# A minibinder on the surface of a putative nitroreductase

The surface in question belongs to a putative NAD(P)H nitroreductase from Pseudomonadota. It combines a helical patch of aromatic, aliphatic and charged side chains with an exposed strand and neighbouring loops, and a 69-residue minibinder covers it. All structures and binding outcomes here are computed, and none has been measured.

Target sequence: MHPVIDALLTRRSVTAKDMIAPGPNRDQLDVILKAGHRVPDHGKIGPWRFVVFEGDARARFGDALAKIFASKNTDASEKLLAFEADRFNRAPCVVAVIAAPIEHKVPEWEQVLSAGAACMNMLHAAHAQGFVAQWLTEWYAYDADVDALLGLQANERVAGYIYVGSAAQAPSERERPALEDRVSYFE

Starting binder: MFYYSLYEKVKLILSSYPIYYDPKDFYKFFKKFLKEKGIDVKDYSYKEFKDVVDDAIVEYSENNGYIFD

Backbone model:
């Protein structure tokens, strides 16, 4: 089986909580970012950008997340707030993929789709280099104060957070809806 | 004053957070969590009960995230 097809049919996510060091070095990360940056788009817009979190930046962003969460959830327990602060520390590297659509004849929907393609290509690039990854969102992909913390413009939104690290164990397969229930032949 | 079932109390606490968990699925987990931890919430204050729910949220979130899996 061709290596690309094998990857498309077998790649599994590893949850952030199960990730360990090492993360990608800068050259390996550059490959991951380039893979996301090379997805198809319309009009050469490239309607995405990347924010990289490594080292102490993960904890600094996590502390800011926990403060935002606490300000909106004043009764949240210390344990829950610590979990929120630790979200980015779960992996040695996190990349926020920002959908950055512009006013253009190309519809916004199609611009956002290409940012999603960037997320998916980054997962494959991480896997191809022997890393594991998870594409997740959570509340901090949908919160206006987190958007401001990330420096997002009004038209921008988080397409996803790509957690990248190593794993001690291979992930197991999971069930999917039957393919035949998702396919029809136009008549 | 309305009597709130255990499920309704849990659902209300979940709805106060920006959390996209299915309340029924979380509640199933929460009951198991209480049993495994040996916790009886019968006489808990709201704050004590909410702290237990928050502990369950942390544990639930570690295995059930909002992910593209």
């Amino acid at each position: 089986m061709h290596p690309v097809i094998d990857a498309l049919l077998t790649r599994r996510s590893v949850t952030a909580k199960d990730m360990i060091a090492p993360g990608p070095n800068r050259d390996q990360l550059d490959v991951i970012l380039k893979a996301g940056h090379r997805v198809p788009d319309h009009g050469k817009i490239g309607p995405w950008r990347f924010v990289v979190f490594e080292g102490d930046a993960r904890a600094r962003f996590g502390d800011a997340l926990a403060k935002i969460f606490a300000s909106k959830n004043t009764d949240a327990s210390e344990k829950l707030l610590a979990f929120e602060a630790d979200r980015f520390n779960r992996a040695p590297c996190v990349v926020a993929v920002i959908a950055a659509p512009i006013e253009h004849k190309v519809p916004e929907w199609e611009q956002v789709l290409s940012a999603g393609a960037a997320c998916m290509n980054m997962l494959h690039a991480a896997h191809a280099q022997g890393f594991v990854a998870q594409w997740l969102t959570e509340w901090y992909a949908y919160d206006a104060d987190v958007d401001a913390l990330l420096g997002l413009q009004a038209n921008e939104r988080v397409a996803g957070y790509i957690y990248v690290g190593s794993a001690a164990q291979a992930p197991s397969e999971r069930e999917r809806p039957a393919l035949e229930d998702r396919v029809s032949y136009f008549e | 004053m309305f009597y709130y079932s255990l499920y309704e109390k849990v659902k209300l606490i979940l709805s106060s957070y920006p959390i996209y968990y299915d309340p029924k699925d979380f509640y199933k987990f929460f009951k198991k969590f209480l049993k495994e931890k040996g916790i009886d919430v019968k006489d808990y204050s709201y704050k004590e009960f909410k702290d237990v729910v928050d502990d369950a949220i942390v544990e639930y979130s570690e295995n059930n995230g909002y992910i593209f899996d």

The binder's third helix lies across the target's Leu80 and Phe83, while its loop around Pro18 meets Phe69 and Trp139. Its tail forms backbone hydrogen bonds with the target's Trp135 and Thr137 and ends in Asp69, which pairs with the target's Arg12 and Arg174. Each trial alters the best design so far, and swaps are carried forward only when predicted binding improves.

## The third helix and the loop around position 18

Trial 1 is K50R. The binder's Lys50, in the third helix, rests against the target's Asp75 and hydrogen-bonds to its backbone. The variant is predicted to keep the affinity of the starting design. Arginine forms a salt bridge with Asp75 but gives up the backbone bond, plausibly an even exchange.

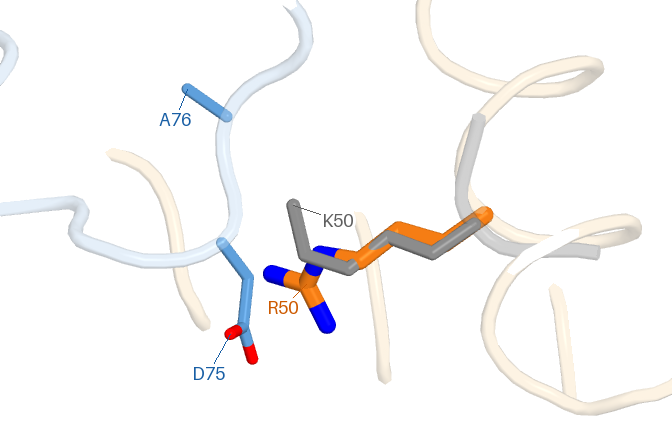
K50R near the target's Asp75 and Ala76, with the old side chain gray, the new one orange and target residues blue. These views use one predicted model apiece and draw its polar contacts as dashes; the text goes by what most predictions agree on, which may be fewer bonds.

Trial 2, P18L, replaces the binder's loop proline, which lies against the target's Phe69 and Trp139. With this swap, predicted binding should persist about unchanged. Unlike proline, leucine has a backbone NH, and the backbone here now bonds to the target's Asn73. The loss of both aromatic contacts may cancel that gain.

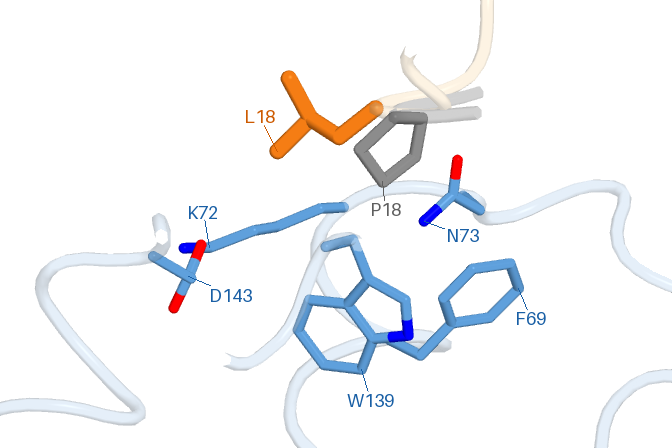
P18L among the target's Phe69, Lys72, Asn73 and Trp139.

Trial 3 is D54Y. In the third helix, the binder's Asp54 hydrogen-bonds to the side chain and backbone of the target's Ser77 and touches Leu80. The takeaway is that modelled binding holds steady. Tyrosine keeps only the Leu80 contact, and the binder's Tyr17 and Val58 lose theirs with that residue. Meanwhile its Ile19 reaches the target's Glu138, Trp139 and Tyr142, which may compensate.

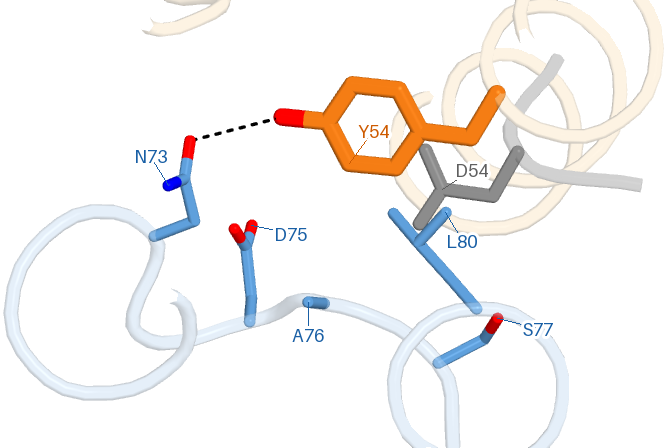
D54Y beside the target's Asp75, Ser77 and Leu80.

## The edges of the interface

Trial 4, N63A, shortens the binder's Asn63, a third-helix residue that only grazes the target's Lys17. The swap likely makes the binder neither tighter nor looser in the model. Alanine has no lasting target contact, suggesting that the asparagine contributes little. The binder's Asp69 also loses its salt bridge to the target's Arg174, without evident cost.

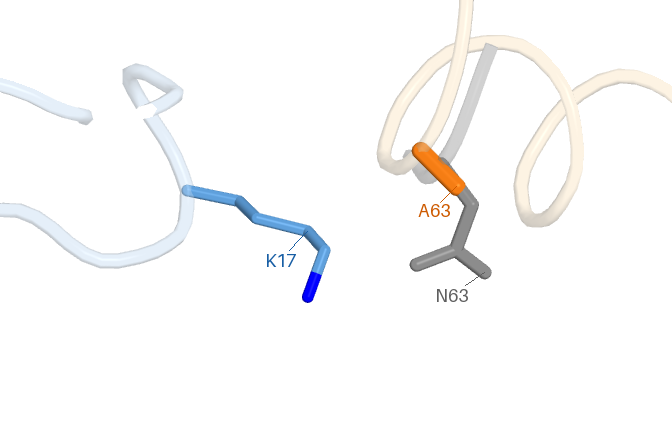
N63A near the target's Lys17.

Trial 5 is Y46H, in the same helix, where the binder's Tyr46 just brushes the target's Asp75. The computed verdict is an equivalent binder. Histidine makes no steady contact, so this position seems peripheral. A new salt bridge from the binder's Glu62 to the target's Arg90 brings no apparent benefit.

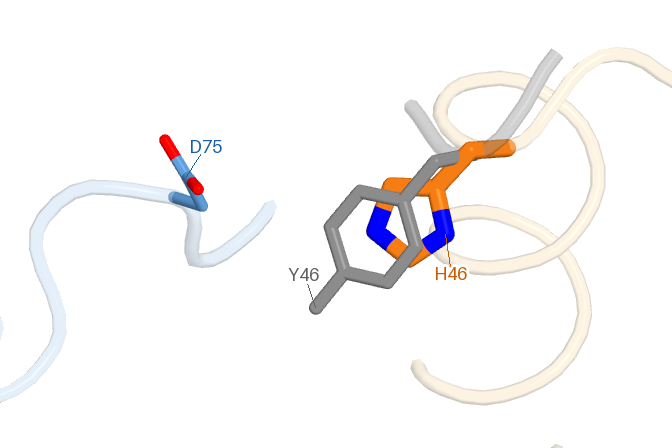
Y46H near the target's Asp75.

Trial 6 evaluates Y17D, removing a binder loop ring that sits against the target's Phe69, Asn73 and Leu80. The result is predicted to bind about as tightly as the starting design. Aspartate replaces that packing with a hydrogen bond to Asn73. New contacts elsewhere, including the binder's Ile19 against the target's Trp139, may offset the missing ring.

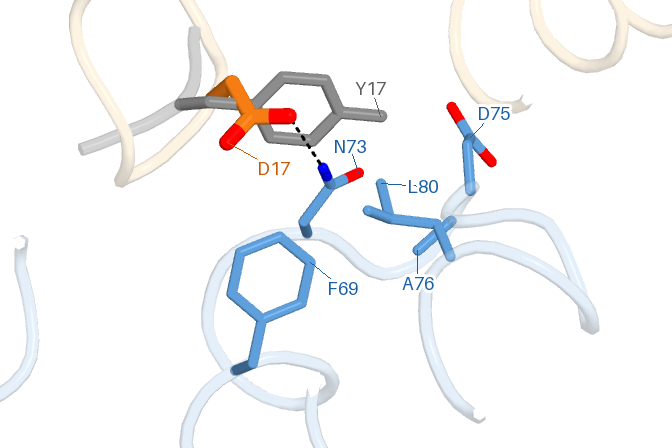
Y17D among the target's Phe69, Asn73 and Leu80.

Trial 7, N63E, returns to the binder's Asn63 and its faint contact with the target's Lys17. This variant is expected to keep the starting affinity. Glutamate reaches Lys17 and forms a salt bridge, but an exposed ion pair may barely repay the cost of shedding water. Neither removing nor adding contact here shifts the prediction.

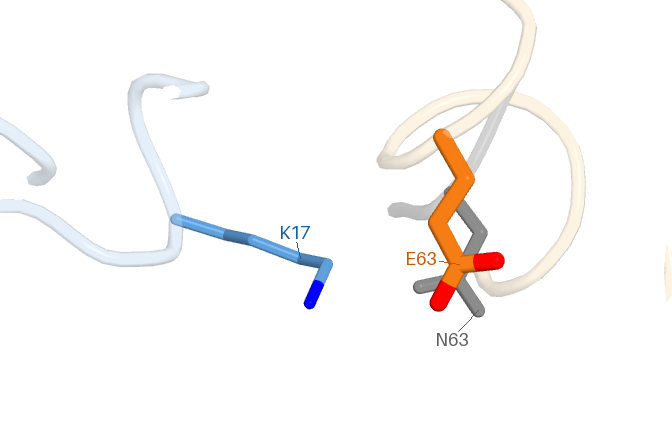
N63E beside the target's Lys17.

## The aromatic patch and the tail

Trial 8 combines I19L and Y66F. The binder's Ile19, in the loop, has no steady target contact. Its Tyr66, in the tail, bonds through its backbone to the target's Thr137 and Glu138 and leans on the latter. When both swaps are applied, predicted binding strengthens, and both are carried forward. Leu19 lightly touches the target's Phe69 and Trp139, while Phe66 keeps the backbone bonds, adds another to Thr137 and meets Tyr142. Better nonpolar contact is a plausible cause, but neither swap is tested alone.

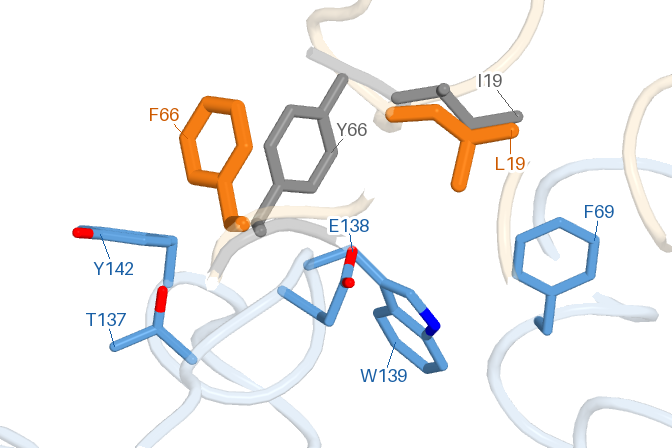
I19L and Y66F with the target's Phe69, Thr137, Glu138, Trp139 and Tyr142.

Trial 9 is P18I, at the binder proline that still lies against the target's Phe69 and Trp139. Here the takeaway is that modelled binding improves, and the swap is kept. Isoleucine bonds through its backbone to the target's Asn73 while packing against Lys72 and Trp139. The binder's Leu19 settles onto Phe69 as Tyr17 leaves it, and its Tyr21 reaches the target's Glu138. Isoleucine may succeed by adding the bond while retaining side-chain packing, which leucine did not do in trial 2, although the backgrounds differ.

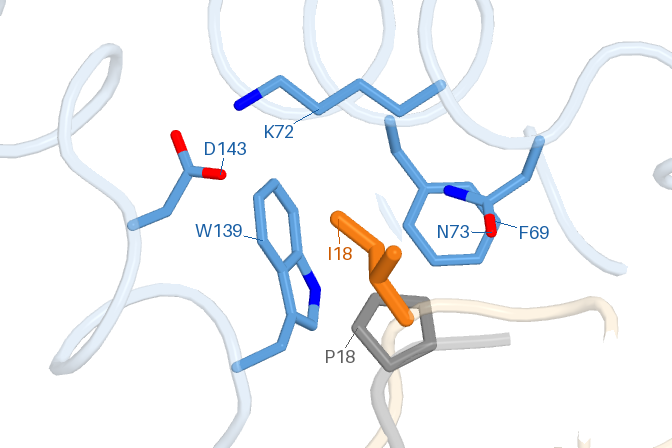
P18I among the target's Phe69, Lys72, Asn73 and Trp139.

Trial 10 repeats K50R on this design, where the binder's Lys50 still touches the target's Asp75 and bonds to its backbone. The swap likely leaves predicted binding neither tighter nor looser. Arginine again trades the backbone bond for a salt bridge, so either basic residue appears to serve.

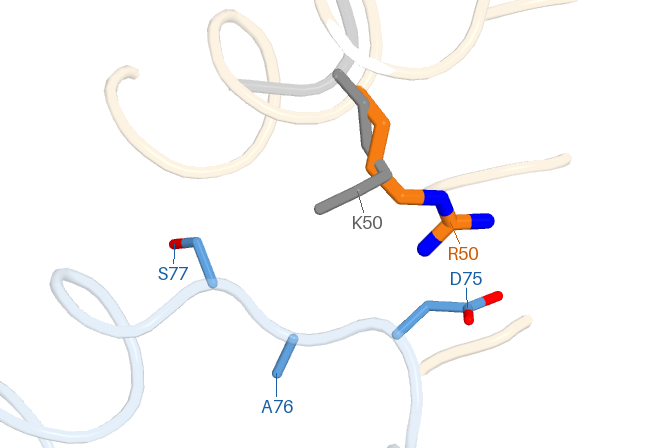
K50R beside the target's Asp75, Ala76 and Ser77.

Trial 11 pairs I18L with F68I. The binder's Ile18 contacts the target's Lys72, Asn73 and Trp139, and its Phe68, in the tail, lies against Trp135 and pairs with that residue's backbone. The computed verdict is an impaired binder, and both swaps are dropped. Leu18 retains only the Asn73 bond. Ile68 keeps both kinds of contact with Trp135, but the binder's Phe66 loses one of its bonds to the target's Thr137. Poorer loop packing, the missing aromatic ring or both could be responsible.

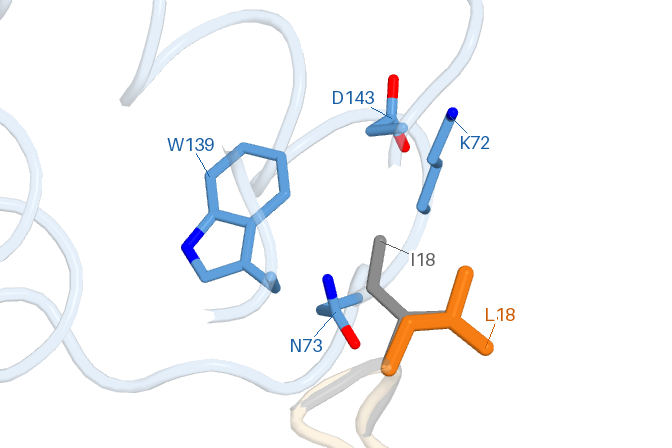
I18L near the target's Lys72, Asn73 and Trp139.

## The face around the target's Phe83, and the first helix

Trial 12 evaluates V58I, where the binder's third-helix valine sits on the target's Leu80 and Phe83. The resulting binder is predicted to be tighter than the best design so far, and the swap is kept. Isoleucine preserves both contacts and extends to the target's Lys79. Its extra carbon probably fills spare room on this nonpolar face.

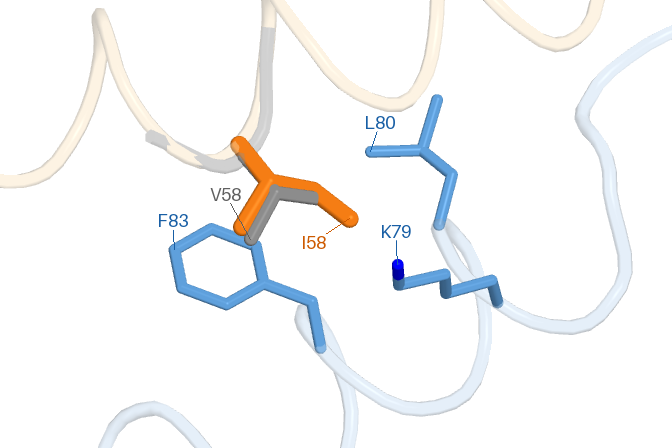
V58I against the target's Lys79, Leu80 and Phe83.

Trial 13, E8Q, neutralises the binder's Glu8, a first-helix residue with no lasting target contact. The variant is expected to keep the affinity of the best design so far. Glutamine also stays clear of the target, which probably explains the indifference.

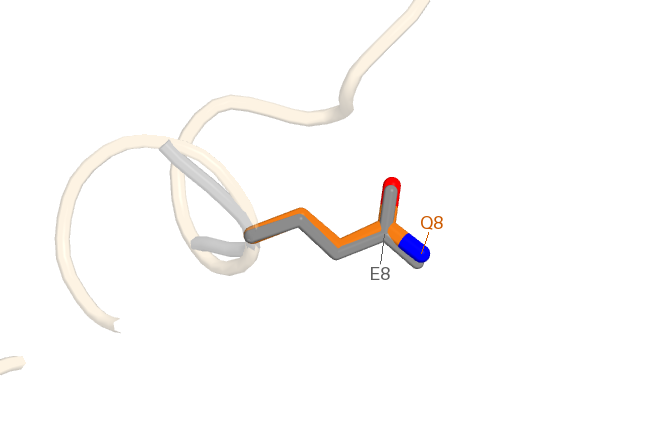
E8Q, with no target residue close enough to be drawn.

Trial 14 is S61Y. In the third helix, the binder's Ser61 touches the target's Phe83 and by now hydrogen-bonds to Arg87. When the swap is applied, predicted binding weakens sharply, and it is discarded. Tyrosine keeps the Phe83 contact and reaches the target's Glu138 but loses the Arg87 bond. The binder's Tyr21 also loses its hydrogen bond and packing with Glu138. The large ring seems to crowd a site suited to a small polar group.

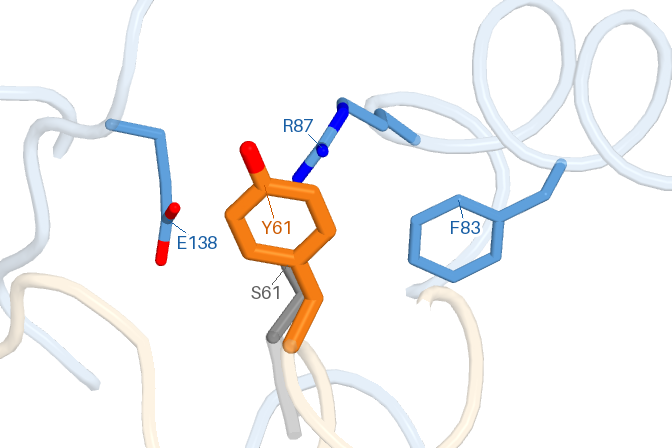
S61Y among the target's Phe83, Arg87 and Glu138.

Trial 15, E62Q, removes the charge from the binder's neighbouring Glu62, which lies against the target's Lys17 and Phe83. The takeaway is that computed binding holds steady. Glutamine makes the same contacts, suggesting that shape matters more here than charge.

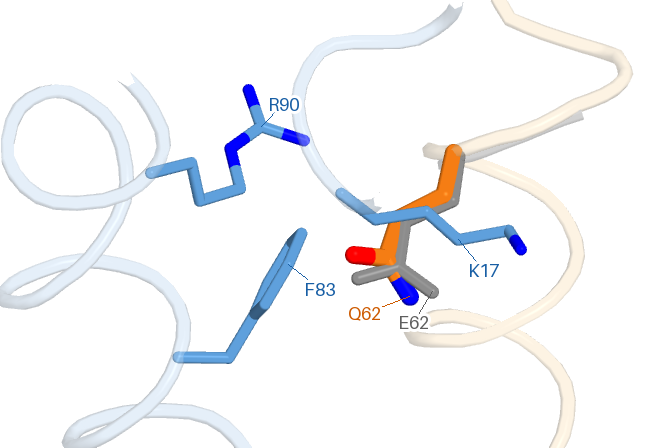
E62Q near the target's Lys17, Phe83 and Arg90.

Trial 16 is D55T, at a third-helix aspartate of the binder that touches the target's Lys79 and forms a salt bridge with it. The swap likely makes the binder neither tighter nor looser in the model. Threonine hydrogen-bonds to Lys79, and the binder's Asp51 takes over the salt bridge. This may cover for the binder's reduced contact with the target's Ser77 and Tyr142.

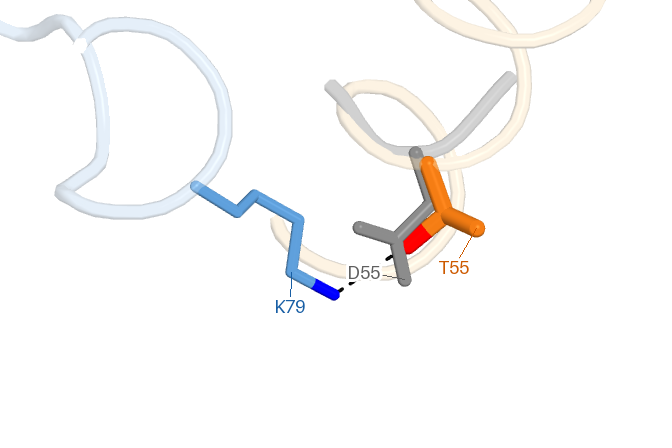
D55T beside the target's Lys79.

## The whole interface

The best design overall comes from trial 12 and carries P18I, I19L, V58I and Y66F. It is predicted to bind far better than the starting design, with a confidently modelled interface.

Final binder: MFYYSLYEKVKLILSSYILYYDPKDFYKFFKKFLKEKGIDVKDYSYKEFKDVVDDAIIEYSENNGFIFD

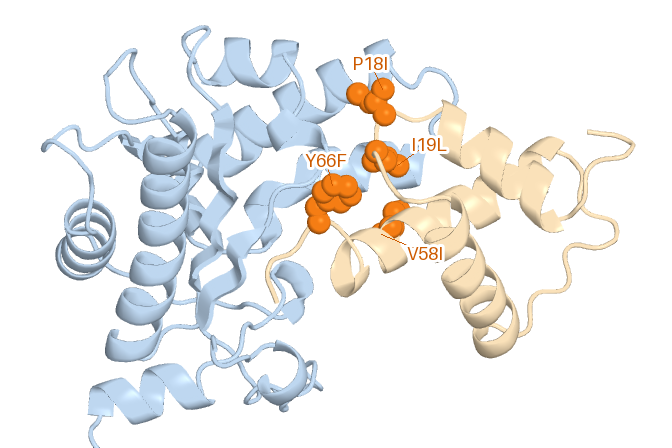
The final complex, with the target pale blue, the binder pale orange and the side chains that differ from the start as orange spheres.

The predictions favor modest, well-fitted nonpolar side chains on this target. They support isoleucine at binder position 58, over the target's Lys79, Leu80 and Phe83, and at position 18, against Lys72 with a backbone bond to Asn73. Leu19 and Phe66 are favored as a pair, covering the target's Phe69, Trp139 and Tyr142. The binder's tail stays paired with the target's Trp135 and Thr137, and its Asp69 faces Arg12 and Arg174, though that aspartate is never varied.

At binder position 61, the predictions favor a small polar residue that bonds to the target's Arg87 and leaves Glu138 available to the binder's Tyr21. A bulky ring there is the clearest thing to avoid, followed by the combination of Leu18 and Ile68. Binder positions 8, 17, 46, 50, 54, 55, 62 and 63 tolerate the swaps tried, and extra salt bridges at the rim bring no predicted gain.